# Editing an antibody Fv against the Moritella anti-sigma factor antagonist

Target, the anti-sigma factor antagonist from Moritella (residues unprefixed): MEMSRPHDGIIVLQVVHDLDTEHVVSIQPKLEALVDEYTENIILDFSSVHFIDSTGIGAIVFLFKRLTSQRRTLSLLKVSGQPYKLMTMLRVENAIPFIENITECDASRSA

Starting Fv (heavy chain H:, light chain L:, each numbered sequentially): VH: QVQLVQSGAEVKKPGASVKVSCKASGYSFDYGIVHWVRQAPGQGLEWMGYIFEELDLIKYNEKFKGKATMTSDTSASTAYMELSSLRSDDTAVYYCARFALSGPWLGYWGQGTTVTVSS VL: DIVMTQSPSTLSASVGDRVTITCKASQSIDDDLAWYQQKPGKAPKLLISDATTLQSGVPSRFSGSGSGTEFTLTISSLQPDDFATYFCQQISEDSTTFGQGTKLEIK

Co-folded model of the target and the binder:
């Protein structure tokens, strides 16, 4: 996972693996750190994510609920392919915004 | 490991309502996403909708809007489906189901709840 | 909406036979198709995901093939436990659609 700060108040985290049981376990400490050690709004970059399962959706839900309780936002950047199909079937985009570029983060707010 | 246990069979008169429960036990990967599927006697499977309470998301098959109401109680790991204004053609087996670990396919199913509507 | 049409509706076969069940989609769904087995009085069981991927614990005599609009479930050597109803399912729209089912009966 690679982290960057393109703007004040925003962290972009590039997910470099598929979001399945194996990889979610390996990234869980980083997700917890994003909640506990940072204050910025979060963008997860899905440009390299080609598969997600129910464990992966659970990880996104974990992050979303924890950030929301801190008045921070979560957006998903460049969701495509199988992740797009599954998450839009579940209407995840109605709760967690899908964006195509960082400037589309119009729900972003500093806590 | 995941088990879905549904409430028992119901016999109802036309115009009544029924509430079917679906309790999950064991390890859960999808944080309470529950699908409902019906099967009328001698018929195929018909998707009714899902509830994803953790994100406050519910989707109904348009055919069942106004007929079915899905709710859940995450603290009890239990999903509910209520059918209102029952008619004889609501007689069916009603299943709850959850995704398999590795995709959008329904890998975990409850045992089914038979609802019989007769006068 | 995508309509899933299975054929045949009923199939009579003997133990040891090779059987083939077809599912046709009204428009291309790539490989977004699953196969389920259902025995009388029981919930459906997922056999095959993504048109060809055999689920854990499913016997290797089951196989799936196809993409786009036409899909096939094959049982290479029918066993007594395989007499059941089989459903296909697609997921490529806002809603999920099942085929009407194929009942596999003992001859």
């Amino acid at each position: 996972m690679e982290m960057s700060r393109p703007h004040d108040g925003i962290i972009v985290l590039q997910v470099v693996h598929d979001l399945d049981t194996e990889h979610v376990v390996s990234i869980q400490p980083k997700l917890e750190a994003l909640v506990d050690e940072y204050t910025e709004n979060i963008i997860l970059d899905f440009s390299s994510v080609h598969f997600i399962d129910s464990t992966g959706i659970g990880a996104i839900v974990f992050l979303f609920k924890r950030l929301t309780s801190q008045r921070r936002t979560l957006s998903l950047l460049k969701v495509s392919g199988q992740p797009y199909k599954l998450m839009t079937m579940l209407r995840v985009e109605n709760a967690i915004p899908f964006i195509e570029n960082i400037t589309e983060c119009d729900a972003s707010r500093s806590a | 490991q995941v088990q879905l246990v549904q409430s028992g069979a119901e016999v109802k008169k036309p115009g009544a309502s029924v509430k079917v429960s679906c309790k999950a036990s064991g390890y859960s990967f999808d944080y309470g996403i529950v699908h409902w599927v019906r099967q009328a006697p001698g018929q195929g499977l018909e998707w009714m909708g899902y509830i994803f309470e953790e994100l406050d998301l519910i989707k109904y098959n348009e055919k069942f809007k106004g007929k079915a109401t899905m709710t859940s109680d995450t603290s009890a790991s239990t999903a509910y489906m209520e059918l209102s204004s029952l008619r004889s053609d609501d007689t069916a087996v009603y299943y709850c189901a959850r995704f398999a670990l590795s995709g959008p396919w329904l890998g975990y199913w409850g045992q089914g709840t038979t609802v019989t509507v007769s006068s | 909406d995508i309509v899933m049409t299975q054929s045949p509706s009923t199939l009579s076969a003997s133990v040891g036979d090779r059987v083939t069940i077809t599912c046709k989609a009204s428009q291309s769904i790539d490989d977004d198709l699953a196969w389920y087995q259902q025995k009388p009085g029981k919930a459906p069981k997922l056999l095959i995901s993504d048109a060809t991927t055999l689920q854990s614990g499913v016997p290797s005599r089951f196989s799936g093939s196809g993409s786009g609009t036409e899909f096939t479930l094959t049982i290479s050597s029918l066993q007594p436990d395989d007499f059941a109803t089989y459903f296909c399912q697609q997921i490529s729209e806002d809603s999920t659609t099942f085929g009407q089912g194929t009942k596999l009966e003992i001859k």

All structures and outcomes here were computed, and no affinity was measured.

## H:L55W, H:S102V and L:D94Q

For the H:L55W, H:S102V and L:D94Q mutant, predicted binding deteriorated sharply, and the starting design remained the incumbent. H:L55 had nestled among target V61, F64, V92 and A95, while the other edited residues made little or no contact. The mutant could not be placed reliably. Tryptophan may have been too large for that hydrophobic patch, but its effect was not isolated.

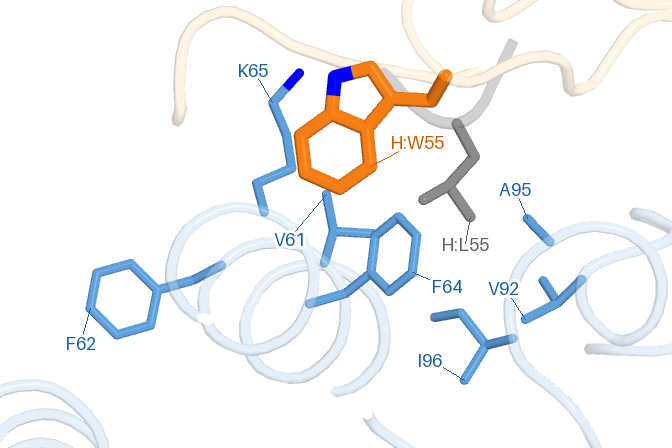
H:L55W overlaid on the earlier pose near target V61, F64, V92 and A95, with the old side chain gray, the new one orange and target residues blue. These views use one predicted model apiece and draw its polar contacts as dashes; only those that persist from model to model count as bonds in the text.

## H:F29L and H:Y31V

With H:F29L and H:Y31V, the predicted binding outlook was neutral, and neither edit was kept. In CDR-H1, H:L29 retained contact with target T55 but left S54, and position 31 moved from G58 to I57 and V61. H:D30 gained a hydrogen bond to S54, while H:E54 lost its salt bridge to K65. The gains and losses plausibly cancelled.

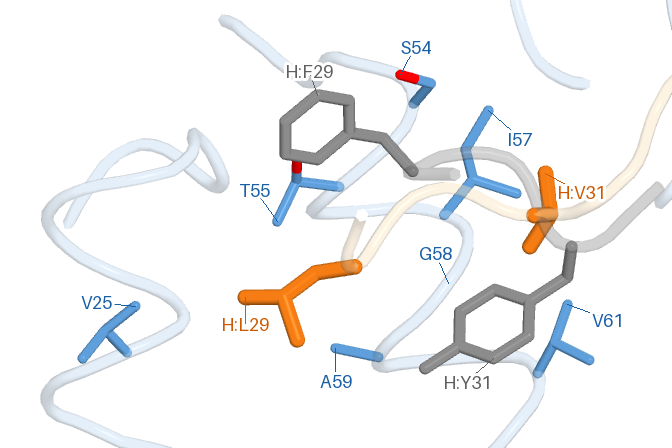
H:F29L and H:Y31V beside target S54, T55, I57, G58 and V61.

## L:E93K and L:S95P

When L:E93K and L:S95P were made, the incumbent remained the better predicted binder. Neither CDR-L3 position had much contact to lose, yet H:Y50 lost its hydrogen bond to the target M89 backbone and L:D32 stopped packing against K85. The charge reversal or the rigid proline may have acted indirectly.

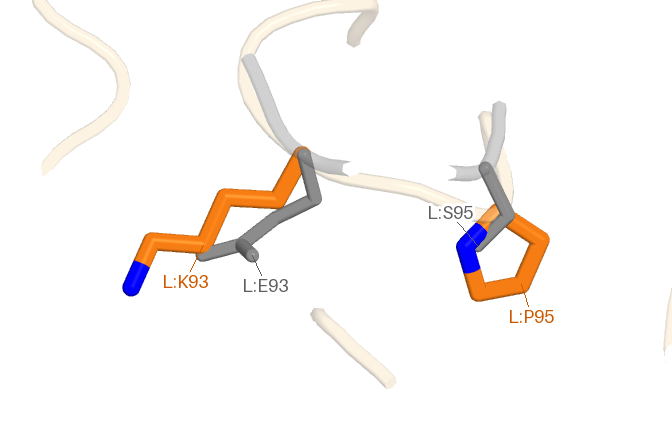
L:E93K and L:S95P, with the old binder overlaid on the new pose and no target residue near enough to draw.

## H:F29S and H:L101P

The binder next received H:F29S and H:L101P, with essentially no change in predicted binding, so the incumbent stayed. Serine gave up the packing of H:F29 against target S54 and T55, and position 101 in CDR-H3 only grazed the target before and after. The salt bridge from H:E54 to K65 also disappeared. The contacts did not explain why these losses were tolerated.

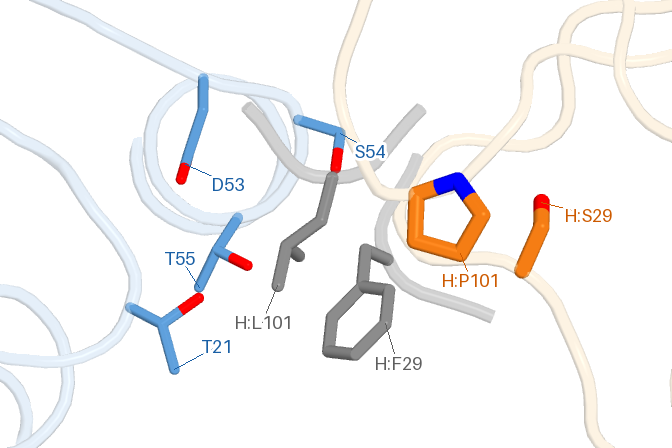
H:F29S and H:L101P near target T21, D53, S54 and T55.

## L:I91E and L:E93K

Between the L:I91E and L:E93K mutant and the incumbent, the predicted advantage went to the incumbent. L:I91 had rested against target M89, and the mutant yielded no dependable pose. A carboxylate is a poor partner for a methionine side chain, although the accompanying lysine may have contributed.

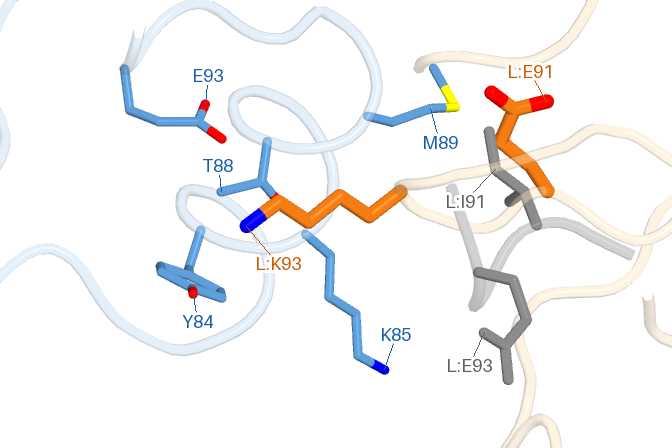
L:I91E and L:E93K overlaid on the earlier pose near target K85, T88 and M89.

## H:F99I and L:E93S

For the H:F99I and L:E93S mutant, predicted binding improved, and it became the incumbent. H:F99 in CDR-H3 had touched target L86, M89 and L90; isoleucine kept only L90. However, H:Y31 and the H:A100 backbone gained hydrogen bonds to S54, and the L:S93 backbone bonded to R91. H:Y50 lost its bonds to the M89 and L90 backbones. The smaller side chains may have let the loops settle differently against the target.

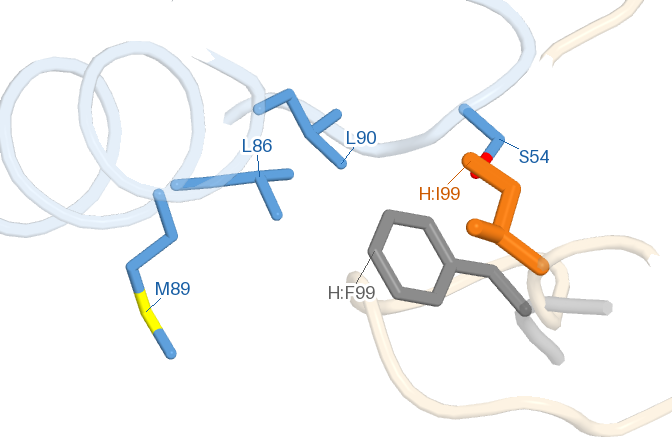
H:F99I among target S54, L86, M89 and L90.

## H:Y50Q, L:D32L and L:D94N

With H:Y50Q, L:D32L and L:D94N, the predicted binding outlook was negative, and the edits were dropped. In the incumbent, L:D32 and L:D94 formed salt bridges with target K85 and R91, respectively. Both vanished, although leucine still lay against M89. Position 50 made only glancing contact either way. Removing polar partners from this basic region was a plausible cost.

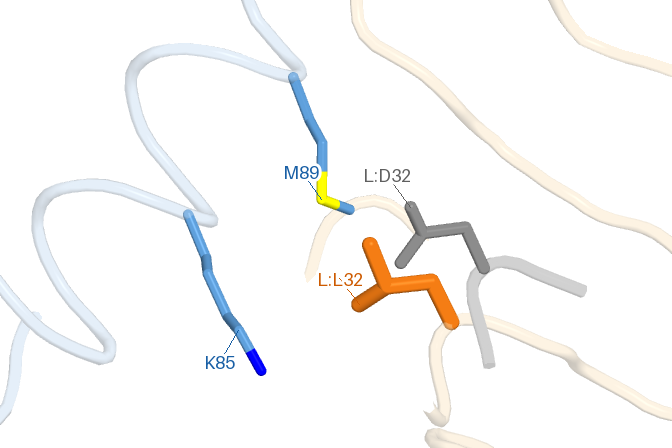
L:D32L beside target K85 and M89.

## H:L101K and L:D31W

When H:L101K and L:D31W were made, the incumbent was matched in predicted binding and was retained. Like leucine, H:K101 lay against target D53 and bonded to S54 through its backbone, an interaction that needs no particular side chain. L:D31W removed a salt bridge to K85 at no evident net cost.

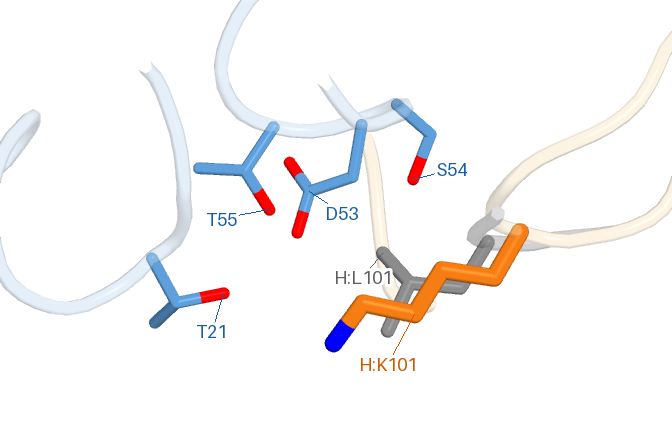
H:L101K near target T21, D53, S54 and T55.

## H:Y31F and L:D94E

The edits H:Y31F and L:D94E brought an improvement in predicted binding and were carried forward. Without the hydroxyl, H:F31 lost the hydrogen bond to the target S54 backbone, but its ring still covered S54, I57 and G58. L:E94 packed against R91 in place of the earlier salt bridge. These contacts alone did not account for the gain.

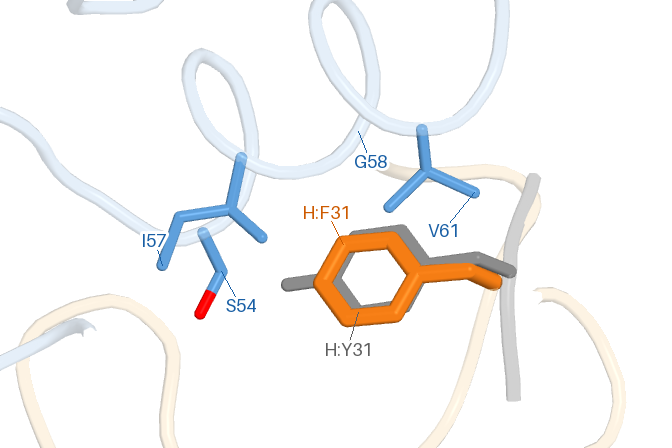
H:Y31F against target S54, I57, G58 and V61.

## H:Y50F, H:G103Q and L:D32E

Against the H:Y50F, H:G103Q and L:D32E mutant, the incumbent held a large predicted advantage. H:F50 gained packing with target L90 and R91, and H:Q103 merely brushed L86, as glycine had. The longer L:E32 lost both the K85 salt bridge and the M89 contact. Reach may have mattered more than charge there, and replacing glycine may also have reshaped CDR-H3, where H:S102 found new contacts and H:A100 let go of S54.

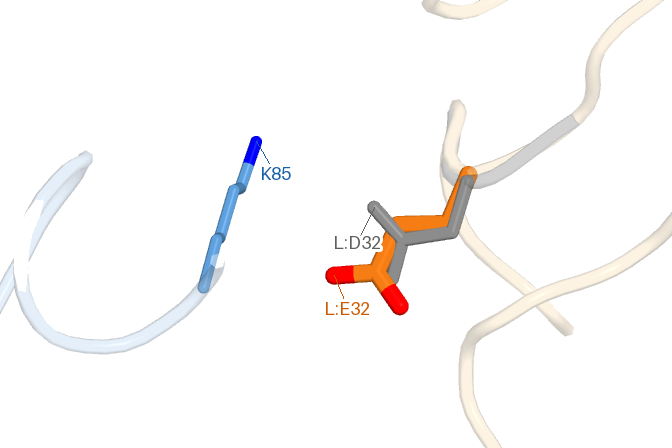
L:D32E near target K85, with the old binder overlaid on the new pose.

## H:F31M and L:S93Q

For the H:F31M and L:S93Q mutant, predicted binding deteriorated, and the incumbent stood. Methionine still touched target S54, I57 and G58, and glutamine kept the backbone bond to R91. The losses lay elsewhere: H:F29 shifted from S54 to G58 and A59, and H:A100 lost its bond to S54, suggesting a disturbed fit around that residue.

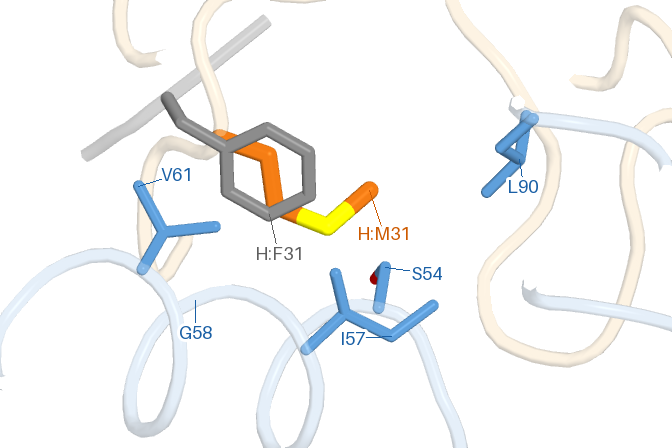
H:F31M among target S54, I57, G58, V61 and L90.

## H:F29Y and H:A100T

With H:F29Y and H:A100T, the predicted binding outlook was unfavorable, and both were discarded. H:F29 had lain against target S54 and T55, and H:A100 had bonded to S54; neither replacement held a lasting contact. Neighboring H:L101 also lost its hydrogen bonds to S54. The added hydroxyl or the branched threonine may have pushed these loops away.

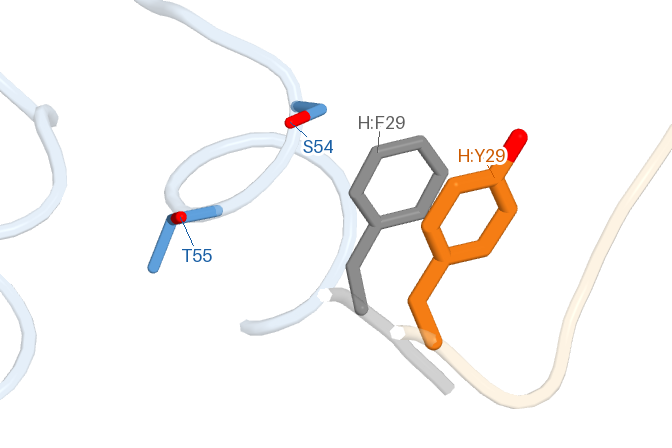
H:F29Y near target S54 and T55.

## H:F52I, H:A100N and H:G103V

When H:F52I, H:A100N and H:G103V were made, the incumbent remained by far the better predicted binder. Position 52 in CDR-H2 lost its packing against target V61, position 100 its bond to S54, and position 103 its faint contact with L86. H:F31 also slid off S54 and G58. With all the heavy-chain loops affected, no single edit could be blamed.

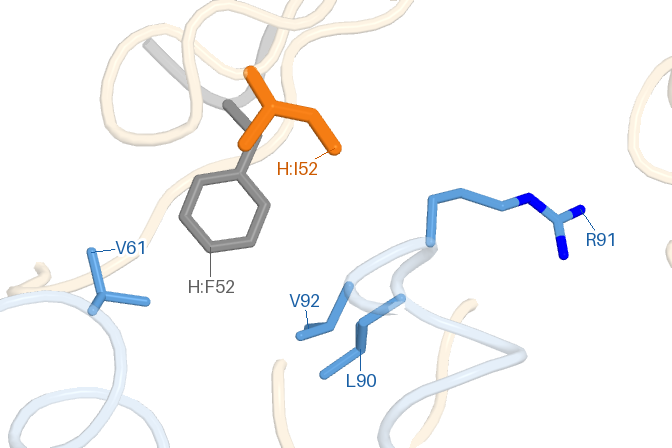
H:F52I near target V61, L90, R91 and V92.

## H:S28A, H:E54L and H:I99M

The binder then received H:S28A, H:E54L and H:I99M; predicted binding declined steeply, and none was kept. H:A28 lost a marginal contact with target T55. H:L54 stayed against V61 but met K65 through its backbone, and H:M99 spread from L90 to S54 and L86. Meanwhile H:F29 and H:A100 lost hold of target S54, and H:F31 of I57. The longer methionine may have gained contacts at its neighbors' expense, and removing the acid beside K65 may have hurt too.

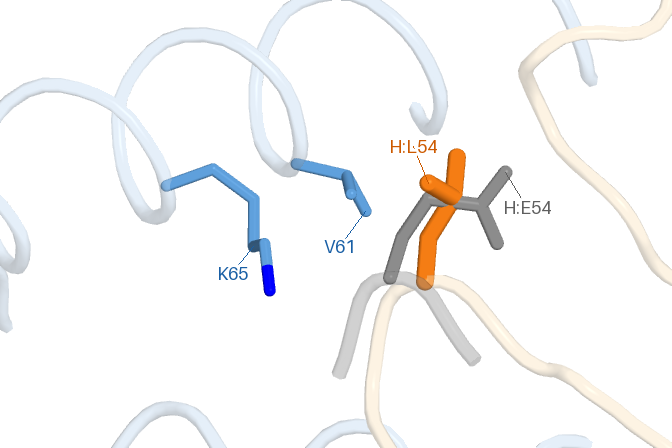
H:E54L beside target V61 and K65.

## H:S28P, H:D30N and L:D32N

Between the H:S28P, H:D30N and L:D32N mutant and the incumbent, the predicted advantage went to the mutant, which took its place. H:P28 stayed clear of the target, but H:N30, unlike the aspartate, lay against G58 and bonded to its backbone. Glycine leaves a helix backbone accessible, which probably suited the amide. L:N32 traded the K85 salt bridge for a hydrogen bond while staying against M89. H:Y50 also bonded to the L90 backbone, and H:W105 reached M89. The credit could not be divided among the edits.

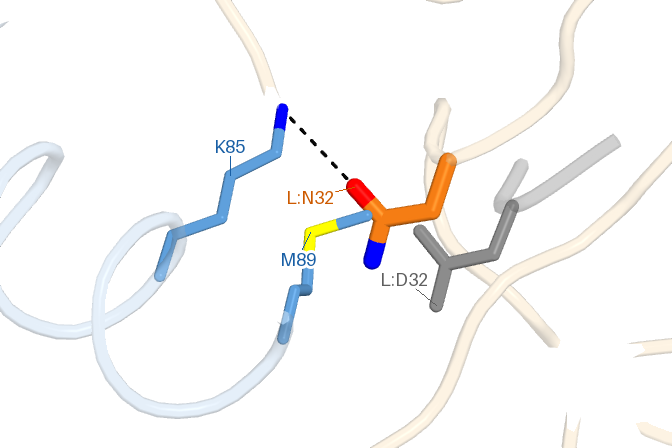
L:D32N beside target K85 and M89.

## H:L101N and L:S93E

For the H:L101N and L:S93E mutant, predicted binding persisted about unchanged, and the incumbent was kept. H:N101 exchanged the backbone bonds to target S54 for a hydrogen bond to D53. L:E93 kept the backbone bond to R91 despite sitting near the like charge of target E93. This tolerated return to glutamate suggested that serine was not essential there.

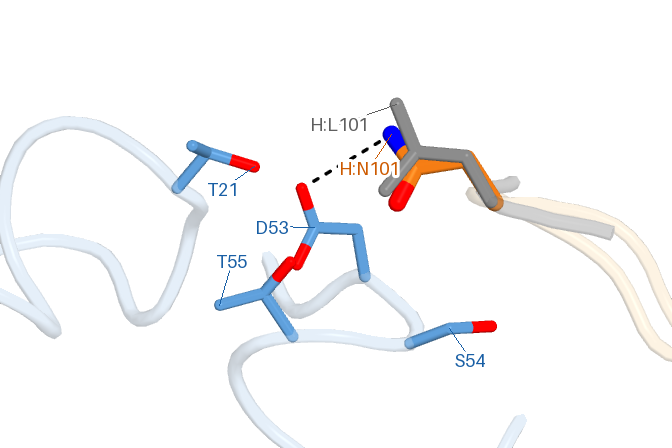
H:L101N near target T21, D53, S54 and T55.

## H:Y50I and H:F52V

With H:Y50I and H:F52V, the predicted binding outlook was strongly negative, and the edits were rejected. H:I50 lost the bond to the target L90 backbone and the packing against R91, while H:V52 no longer reached V61. H:N30 also came away from G58. Short, branched side chains apparently could not fill the space occupied by the CDR-H2 rings.

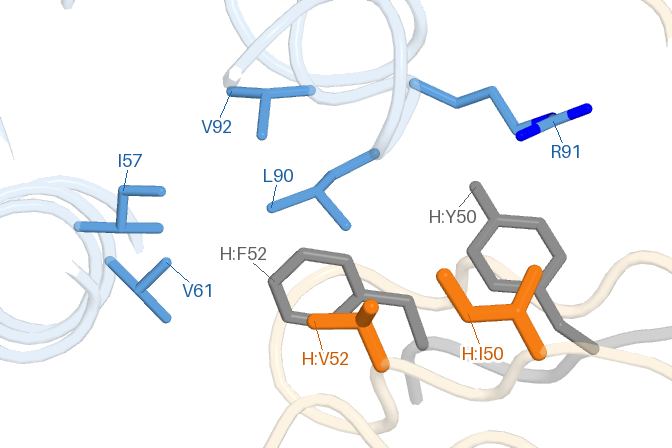
H:Y50I and H:F52V near target I57, V61, L90, R91 and V92.

## The final design and what the predictions favored

The best design carried H:S28P, H:D30N, H:Y31F, H:F99I, L:D32N, L:E93S and L:D94E. It was predicted to bind far better than the start, with a confidently modelled interface.

Final Fv: VH: QVQLVQSGAEVKKPGASVKVSCKASGYPFNFGIVHWVRQAPGQGLEWMGYIFEELDLIKYNEKFKGKATMTSDTSASTAYMELSSLRSDDTAVYYCARIALSGPWLGYWGQGTTVTVSS VL: DIVMTQSPSTLSASVGDRVTITCKASQSIDDNLAWYQQKPGKAPKLLISDATTLQSGVPSRFSGSGSGTEFTLTISSLQPDDFATYFCQQISSESTTFGQGTKLEIK

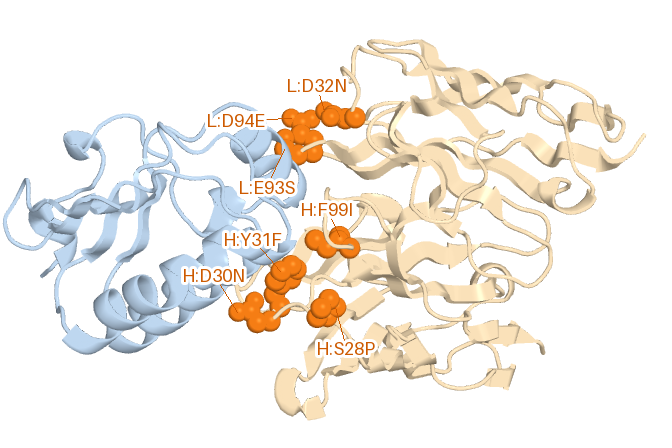
The final complex, with the target pale blue, the binder pale orange and side chains that differ from the start as orange spheres.

The predictions favored well-sized hydrophobic side chains on the target's helices: H:F31 on I57 and G58, H:F52 on V61, H:L55 against F64, V92 and A95, H:I99 on L90, and L:I91 on M89. Polar contacts bordered this core, with H:Y50 bonding to the L90 backbone, H:N30 to the G58 backbone, and the CDR-H3 backbone at H:A100 and H:L101 to S54. Target K85 was best served by a short polar residue at L:32, charged or neutral, whereas H:101 accepted very different side chains.

Because edits always came in groups, the cautions remained inferences. The predictions disfavored shrinking the rings at H:50 and H:52, adding bulk at H:55, H:100 or H:103, lengthening L:32 or making it nonpolar, and placing an acid at L:91 or a lysine at L:93.